# Reading a nanobody interface on a DsrE family protein

The target is a DsrE family protein, or possibly one domain of it.

Target sequence: MRLGIIISQTNPETNWNAFRLANFAIKEGDEVKIFLIGEGVEYEASNSEKFNIQEQVAEFLKSDKAEIMACGTCLKLRKQEETNTCPMSTMKDLYTLIRECDKILTF

The binding site spans a helical surface, the strand beside it and nearby loops. The binder is a nanobody of 117 residues.

Starting design: EVQLVESGGGLVQPGRSLTLSCAASGSISDSDMMGWYRQAPGKQRELVAAIYRDVLLYADSVKGRFTISRDNAKNSIYLQMNSLRPEDTALYYCARTIPFRGGGRYWGQGTQVTVSS

Backbone model:
């Protein structure tokens, strides 16, 4: 199936488990798309040895069936960088994810 | 627009070593995953090794024999391949994975590694 996962927060255990589920789904033959919104664009900020989010992300990114998307406006607001961000295309990507995925989970 | 150029492939005897290099034509972000994939005749392309931030990944078949490294100053990654076996014979590809928003995966042209007695 096509699984969509929306990450909206920075809780380390929650995000670690979200990516663990994503990686399990990839192993089962699913396509997984992750969309980072709001505070979720900082999902790696709480990375630790106990909740090694970076390790799970690296595992996720090795698959052709895995994709991570991030809200461009949310990134710009937090990184204080001049980025070429379009709010409409960001909402279009999230809308497309909702329409194309068989299941949507929010963490 | 970022191009990846692999080098260092060749014909080697079993048990020998070889170092593959991959140079990128532009800047590589710390948030990109860089990796080596290989494709043997009649098989699908498989991940060999990858580096993402502080995380190193290896296929089970190469653990302990292969080492991936990155030199950000040279926009390059390397694959040190030790104790080569005939089963390591493949076309080796450098890959750049951009994690965000339609970033995708970009491939080099590949470099052939042949391990033969």
């Amino acid at each position: 199936m096509r699984l969509g996962i929306i990450i909206s927060q920075t809780n380390p255990e929650t995000n670690w488990n979200a990516f663990r589920l994503a990686n399990f789904a990839i192993k089962e033959g699913d396509e997984v798309k992750i969309f980072l919104i709001g505070e979720g664009v900082e999902y790696e900020a709480s990375n630790s040895e106990k909740f090694n989010i970076q390790e799970q992300v690296a595992e996720f990114l090795k698959s052709d069936k895995a994709e991570i998307m991030a809200c461009g406006t949310c990134l710009k607001l937090r990184k204080q960088e001049e980025t070429n961000t379009c709010p409409m295309s960001t909402m279009k990507d999230l809308y497309t994810l909702i329409r194309e995925c068989d299941k949507i989970l929010t963490f | 627009e970022v191009q990846l150029v692999e080098s260092g492939g060749g014909l080697v005897q079993p048990g020998r070593s070889l170092t593959l290099s991959c140079a990128a034509s532009g800047s590589i972000s710390d948030s990109d995953m860089m990796g080596w994939y290989r494709q043997a005749p009649g098989k699908q392309r498989e991940l060999v090794a990858a580096i993402y931030r502080d995380v190193l990944l290896y296929a089970d078949s190469v653990k302990g024999r292969f080492t991936i490294s990155r030199d950000n100053a040279k926009n390059s990654i390397y694959l040190q391949m030790n104790s080569l076996r005939p089963e390591d014979t493949a076309l080796y590809y450098c890959a750049r994975t951009i994690p965000f928003r339609g970033g995708g995966r970009y491939w080099g042209q590949g470099t052939q590694v042949t391990v033969s007695s």

Numbering runs sequentially along each chain and follows no antibody scheme. At the start, the binder's CDR1 and CDR2 loops meet helical target residues, including Glu44, Ala58 and Leu61, while CDR3 reaches the strand around Ile68. All structures and outcomes here come from computation, and none from experiment.

## Alanine in place of Gly102

Q: What does adding a methyl group at this CDR3 position do?

A: Predicted binding is essentially unchanged. Glycine and alanine both only graze the target's Glu67, and the starting design stays.

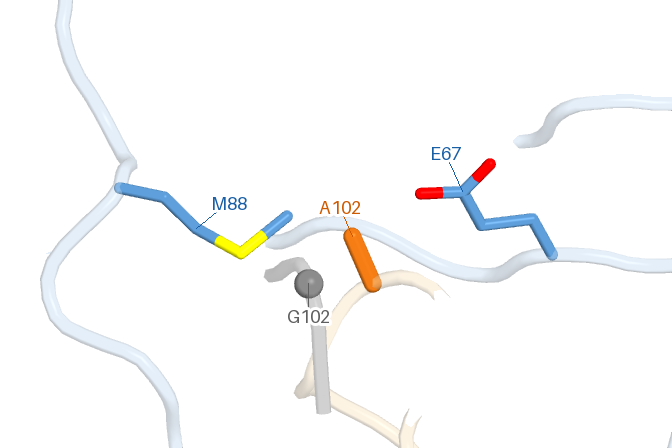
Alanine (orange) in place of Gly102 (gray), with target residues Glu67 and Glu67's fellow site residue Met88 in blue. Here and below, any dashes link polar atoms that lie close in one sampled model; some don't hold up in repeat predictions, and the text doesn't count them.

## Arginine in place of Tyr52

Q: Can a positive charge substitute for this CDR2 ring?

A: Predicted binding is weaker, so tyrosine stays. Tyr52 hydrogen-bonds to the target's Glu44 and lies against Val57, Ala58 and Leu61. The variant cannot be placed reliably. Arginine could in principle pair with glutamate, but probably covers the nonpolar surface less well than a ring.

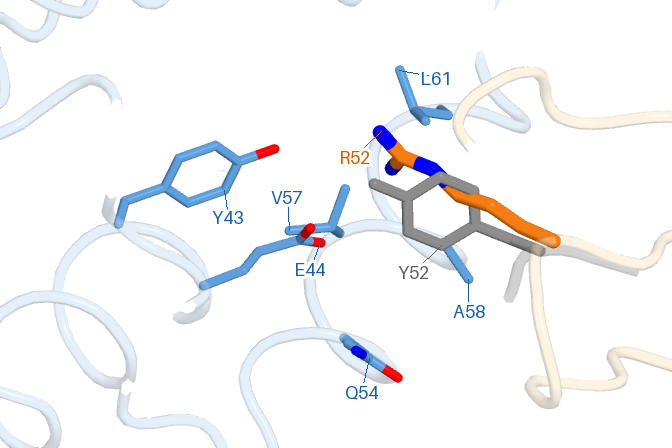
Arginine in place of Tyr52, overlaid on the earlier pose, with target Tyr43, Glu44, Gln54, Val57, Ala58 and Leu61.

## Phenylalanine in place of Met33

Q: How does an aromatic ring fare at this CDR1 position?

A: Predicted binding is stronger, making this the best design so far. Both side chains rest against the target's Ala58, Leu61 and Lys62, although the binder's Pro99 now loses its contact with Leu61. The rigid ring may fill this patch better than flexible methionine.

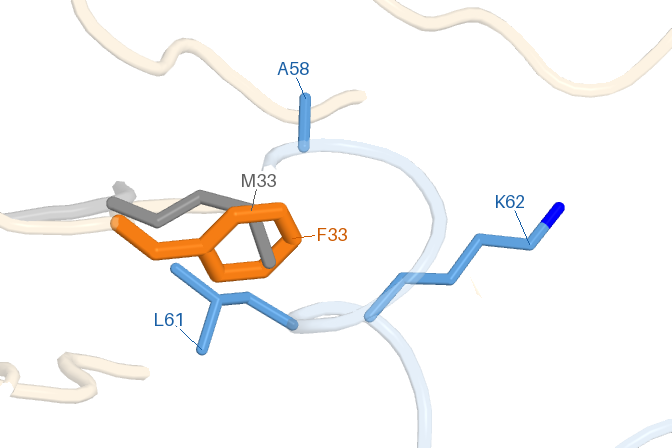
Phenylalanine in place of Met33, with target Ala58, Leu61 and Lys62.

## Proline in place of Gly103

Q: What happens when the CDR3 backbone is stiffened here?

A: The mutation is predicted to be tolerated, but is not kept. Glycine's backbone hydrogen-bonds to the target's Glu67, whereas proline makes no lasting contact, suggesting that the bond contributes little.

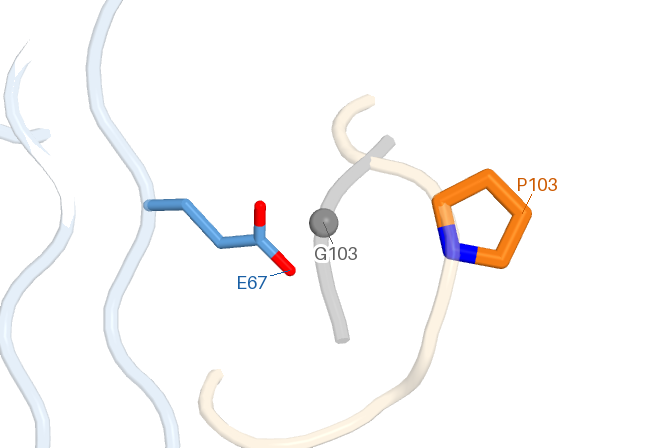
Proline in place of Gly103, with target Glu67.

## Valine in place of Arg101

Q: What if this long, charged CDR3 side chain becomes short and nonpolar?

A: Predicted binding holds level, and arginine stays. In the best design so far, it hydrogen-bonds to the backbone of the target's Thr85 and lies along Thr85, Cys86 and Pro87. Valine gives up these contacts, while the binder's Phe100 gains one with the target's Leu75, perhaps compensating.

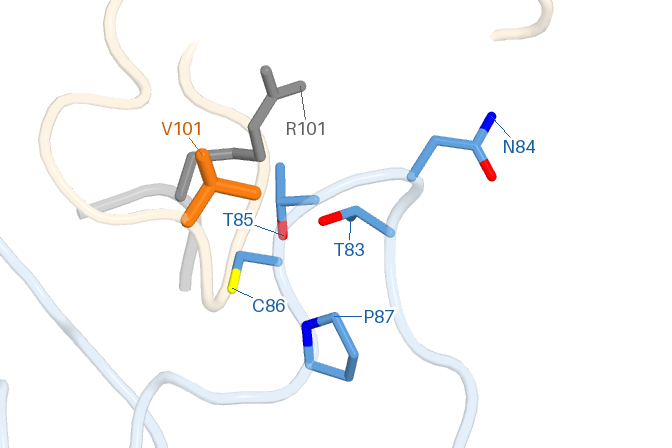
Valine in place of Arg101, with the target loop from Thr83 to Pro87.

## Aspartate in place of Val55

Q: How does a negative charge suit this CDR2 position?

A: It is predicted to be severely damaging, and valine stays. Val55 nestles against the target's Gln54, Glu55 and Ala58; the variant has no dependable pose. A carboxylate here would probably have to shed water and face repulsion from Glu55.

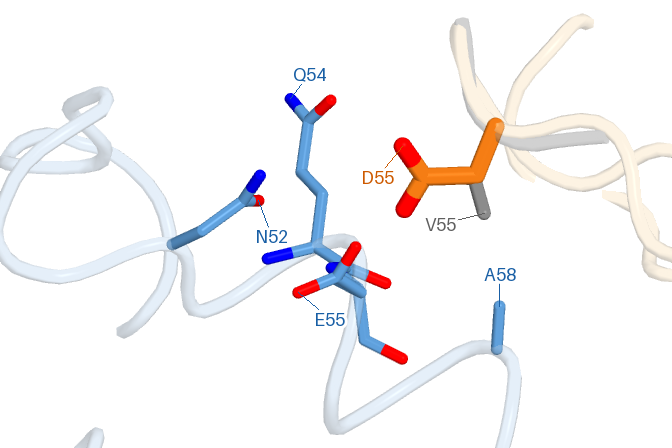
Aspartate in place of Val55, overlaid on the earlier pose, with target Asn52, Gln54, Glu55 and Ala58.

## Arginine in place of Ser27

Q: What does a long, basic side chain do here in CDR1?

A: It makes no appreciable difference to predicted binding, so serine remains. Neither residue touches the target consistently. The binder's Phe100 picks up the target's Leu75, without evident benefit.

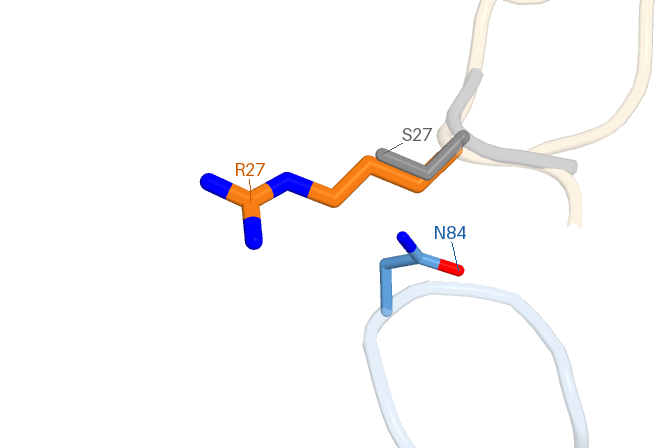
Arginine in place of Ser27, with target Asn84.

## Asparagine in place of Gly103

Q: How does a polar amide fare at this CDR3 position?

A: Predicted binding is about the same, and glycine is retained. Like proline, asparagine loses the backbone hydrogen bond to the target's Glu67 and forms no persistent replacement. That bond again looks dispensable.

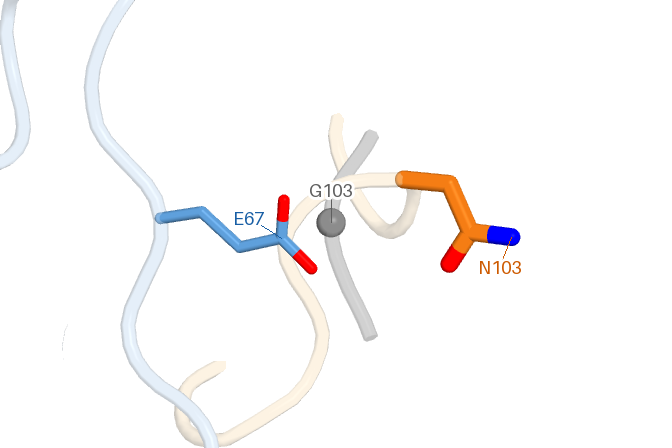
Asparagine in place of Gly103, with target Glu67.

## Phenylalanine in place of Thr97

Q: What follows from a large ring near the start of CDR3?

A: The ring is predicted to be tolerated, but is not carried forward. Threonine brushes the target's Leu61, and phenylalanine only brushes Leu61 and Lys62. The binder's Arg105 trades its salt bridge with the target's Asp64 for a hydrogen bond to the Ala66 backbone.

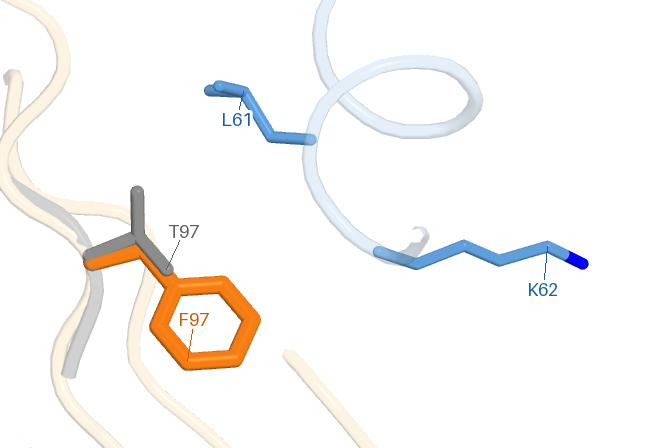
Phenylalanine in place of Thr97, with target Leu61 and Lys62.

## Histidine in place of Phe33

Q: Can a different ring serve at this CDR1 position?

A: Predicted binding is far weaker, so phenylalanine stays. Phe33 covers the target's Ala58, Leu61 and Lys62, while the variant finds no convincing placement. Histidine is smaller and more polar, probably a poor match for this largely hydrocarbon surface.

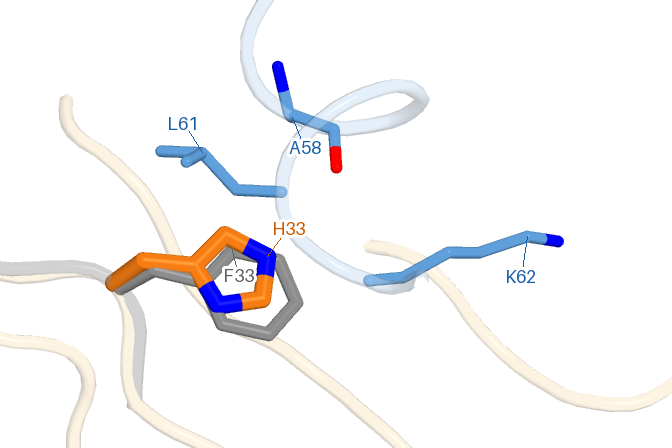
Histidine in place of Phe33, overlaid on the earlier pose, with target Ala58, Leu61 and Lys62.

## Alanine in place of Gly102, alongside Phe33

Q: What does this CDR3 mutation do now that the binder carries Phe33?

A: This time it is predicted to be advantageous, and it joins the best design so far. Glycine skims the target's Glu67 and Met69, whereas alanine settles against Met69. The binder's Phe100 also gains contact with the target's Leu75 and a backbone hydrogen bond to Ser89. The same mutation is neutral alongside Met33, so its value may depend on exactly how the binder sits.

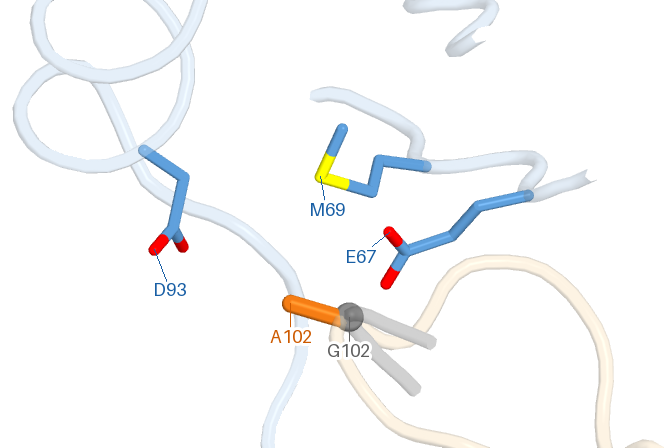
Alanine in place of Gly102, with target Glu67, Met69 and Asp93.

## Alanine in place of Phe33

Q: What happens when this CDR1 side chain shrinks to a methyl group?

A: Predicted binding is much weaker, and Phe33 is kept. The ring that meets the target's Ala58, Leu61 and Lys62 is gone, and no reliable pose emerges. Being nonpolar is apparently insufficient without the bulk to reach the helix.

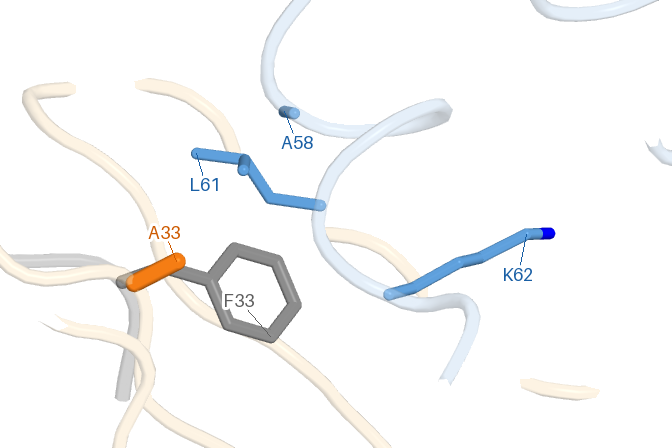
Alanine in place of Phe33, with target Ala58, Leu61 and Lys62.

## Valine in place of Ala102

Q: How does a branched side chain compare here in CDR3?

A: Predicted binding hardly moves, so alanine stays. Valine keeps the contact with the target's Met69 and adds Asp93, while the binder's Phe100 gains the target's Ile68. Extra contacts need not mean a better design.

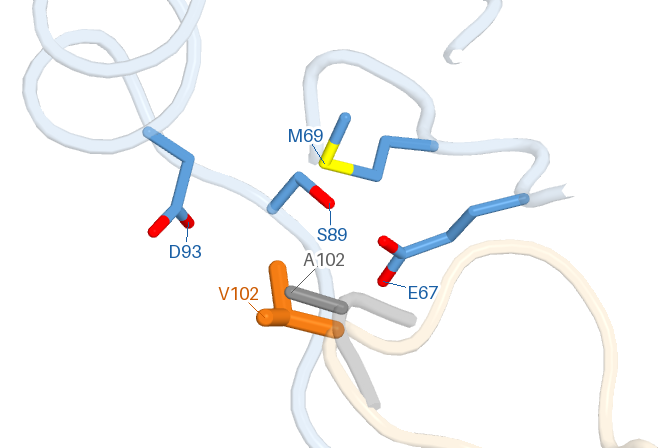
Valine in place of Ala102, with target Glu67, Met69, Ser89 and Asp93.

## Alanine in place of Arg53

Q: What comes of trimming this charged CDR2 side chain?

A: The mutation is predicted to be damaging and is dropped. Arginine forms a salt bridge with the target's Glu44 and leans on Gln54; alanine keeps only Gln54. The binder's Tyr52 also stops packing against Glu44, though its Leu57 gains the target's Lys62. The looser hold on Glu44 is the likely cost.

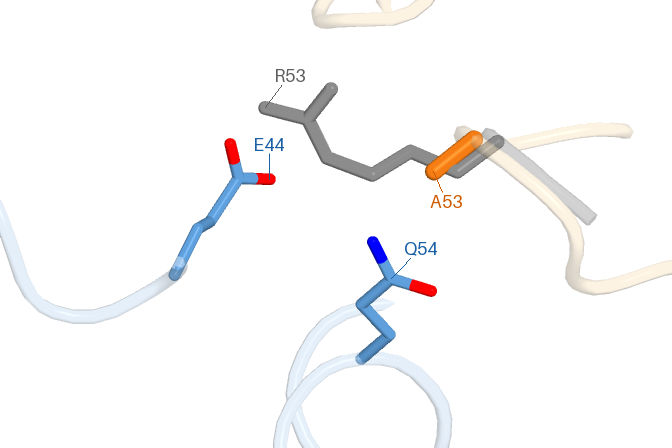
Alanine in place of Arg53, with target Glu44 and Gln54.

## Valine in place of Thr97

Q: Does exchanging a hydroxyl for a methyl matter here in CDR3?

A: Predicted binding is stronger, and this becomes the best design so far. Both residues only graze the target's Leu61. The binder's Arg105 exchanges its salt bridge with the target's Asp64 for packing there and a hydrogen bond to the Ser63 backbone, while the binder's Tyr52 loses Leu61. These contacts do not clearly explain the gain.

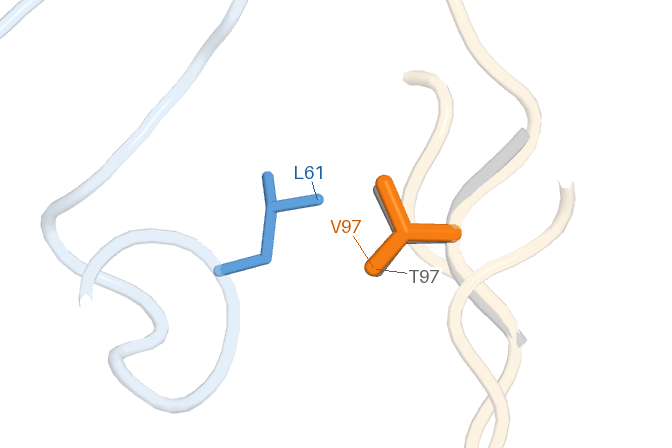
Valine in place of Thr97, with target Leu61.

## Glycine in place of Phe100

Q: What happens when this CDR3 side chain is removed altogether?

A: Removal is predicted to be advantageous, and glycine is carried forward. Phenylalanine contacts the target's Leu36, Tyr43, Ala70 and Leu75, with a backbone hydrogen bond to Ser89. Glycine keeps that bond and pairs backbone to backbone with Ile68, Ala70 and Ser89, plausibly because the loop can now lie closer. Elsewhere, the binder's Ser27 gains the target's Thr83, and the binder's Arg45 loses a salt bridge with the target's Asp64.

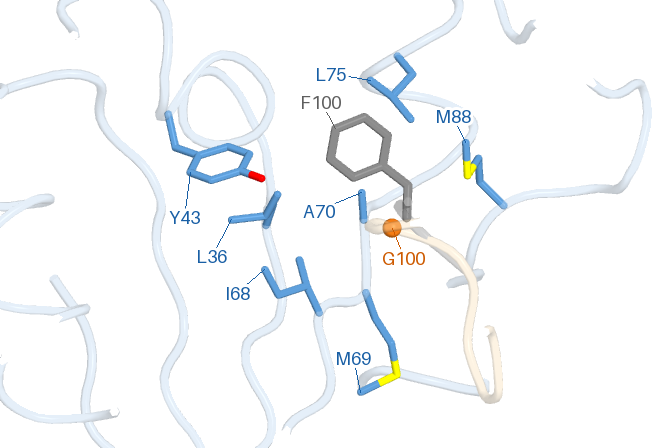
Glycine in place of Phe100, with target Leu36, Tyr43, Ile68, Met69, Ala70, Leu75 and Met88.

## The resulting design and what the target wants

The best design overall carries Phe33, Val97, Gly100 and Ala102. Its predicted binding is far stronger than that of the starting design, and its interface is modelled with moderate confidence.

Final design: EVQLVESGGGLVQPGRSLTLSCAASGSISDSDFMGWYRQAPGKQRELVAAIYRDVLLYADSVKGRFTISRDNAKNSIYLQMNSLRPEDTALYYCARVIPGRAGGRYWGQGTQVTVSS

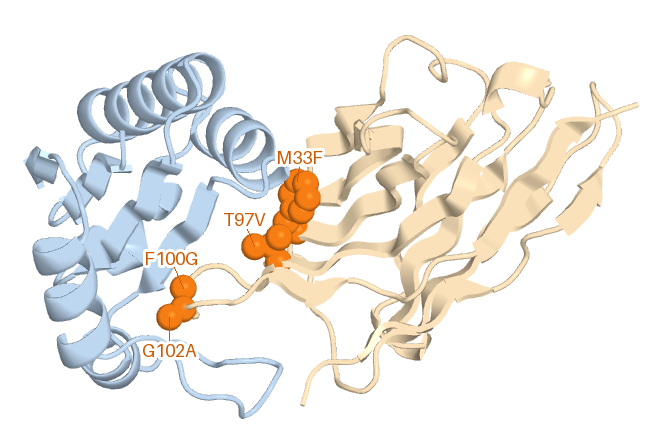
The final complex, with the target pale blue, the binder pale orange and side chains that differ from the start as orange spheres.

Against the target's helices, the predictions favor a large nonpolar side chain at binder position 33, with phenylalanine the best of those tried. They also favor the binder's Tyr52 and Arg53 engaging the target's Glu44, and uncharged Val55 beside the target's Glu55.

In CDR3, they favor small residues: glycine at 100 for backbone pairing with the target's strand, alanine or valine at 102 against the target's Met69, and valine at 97, for unclear reasons. Binder positions 27, 101 and 103 tolerate the mutations tried without benefiting from them.

The changes to avoid, according to the predictions, are histidine or alanine at binder position 33, arginine at 52, loss of the salt bridge at 53 and a negative charge at 55.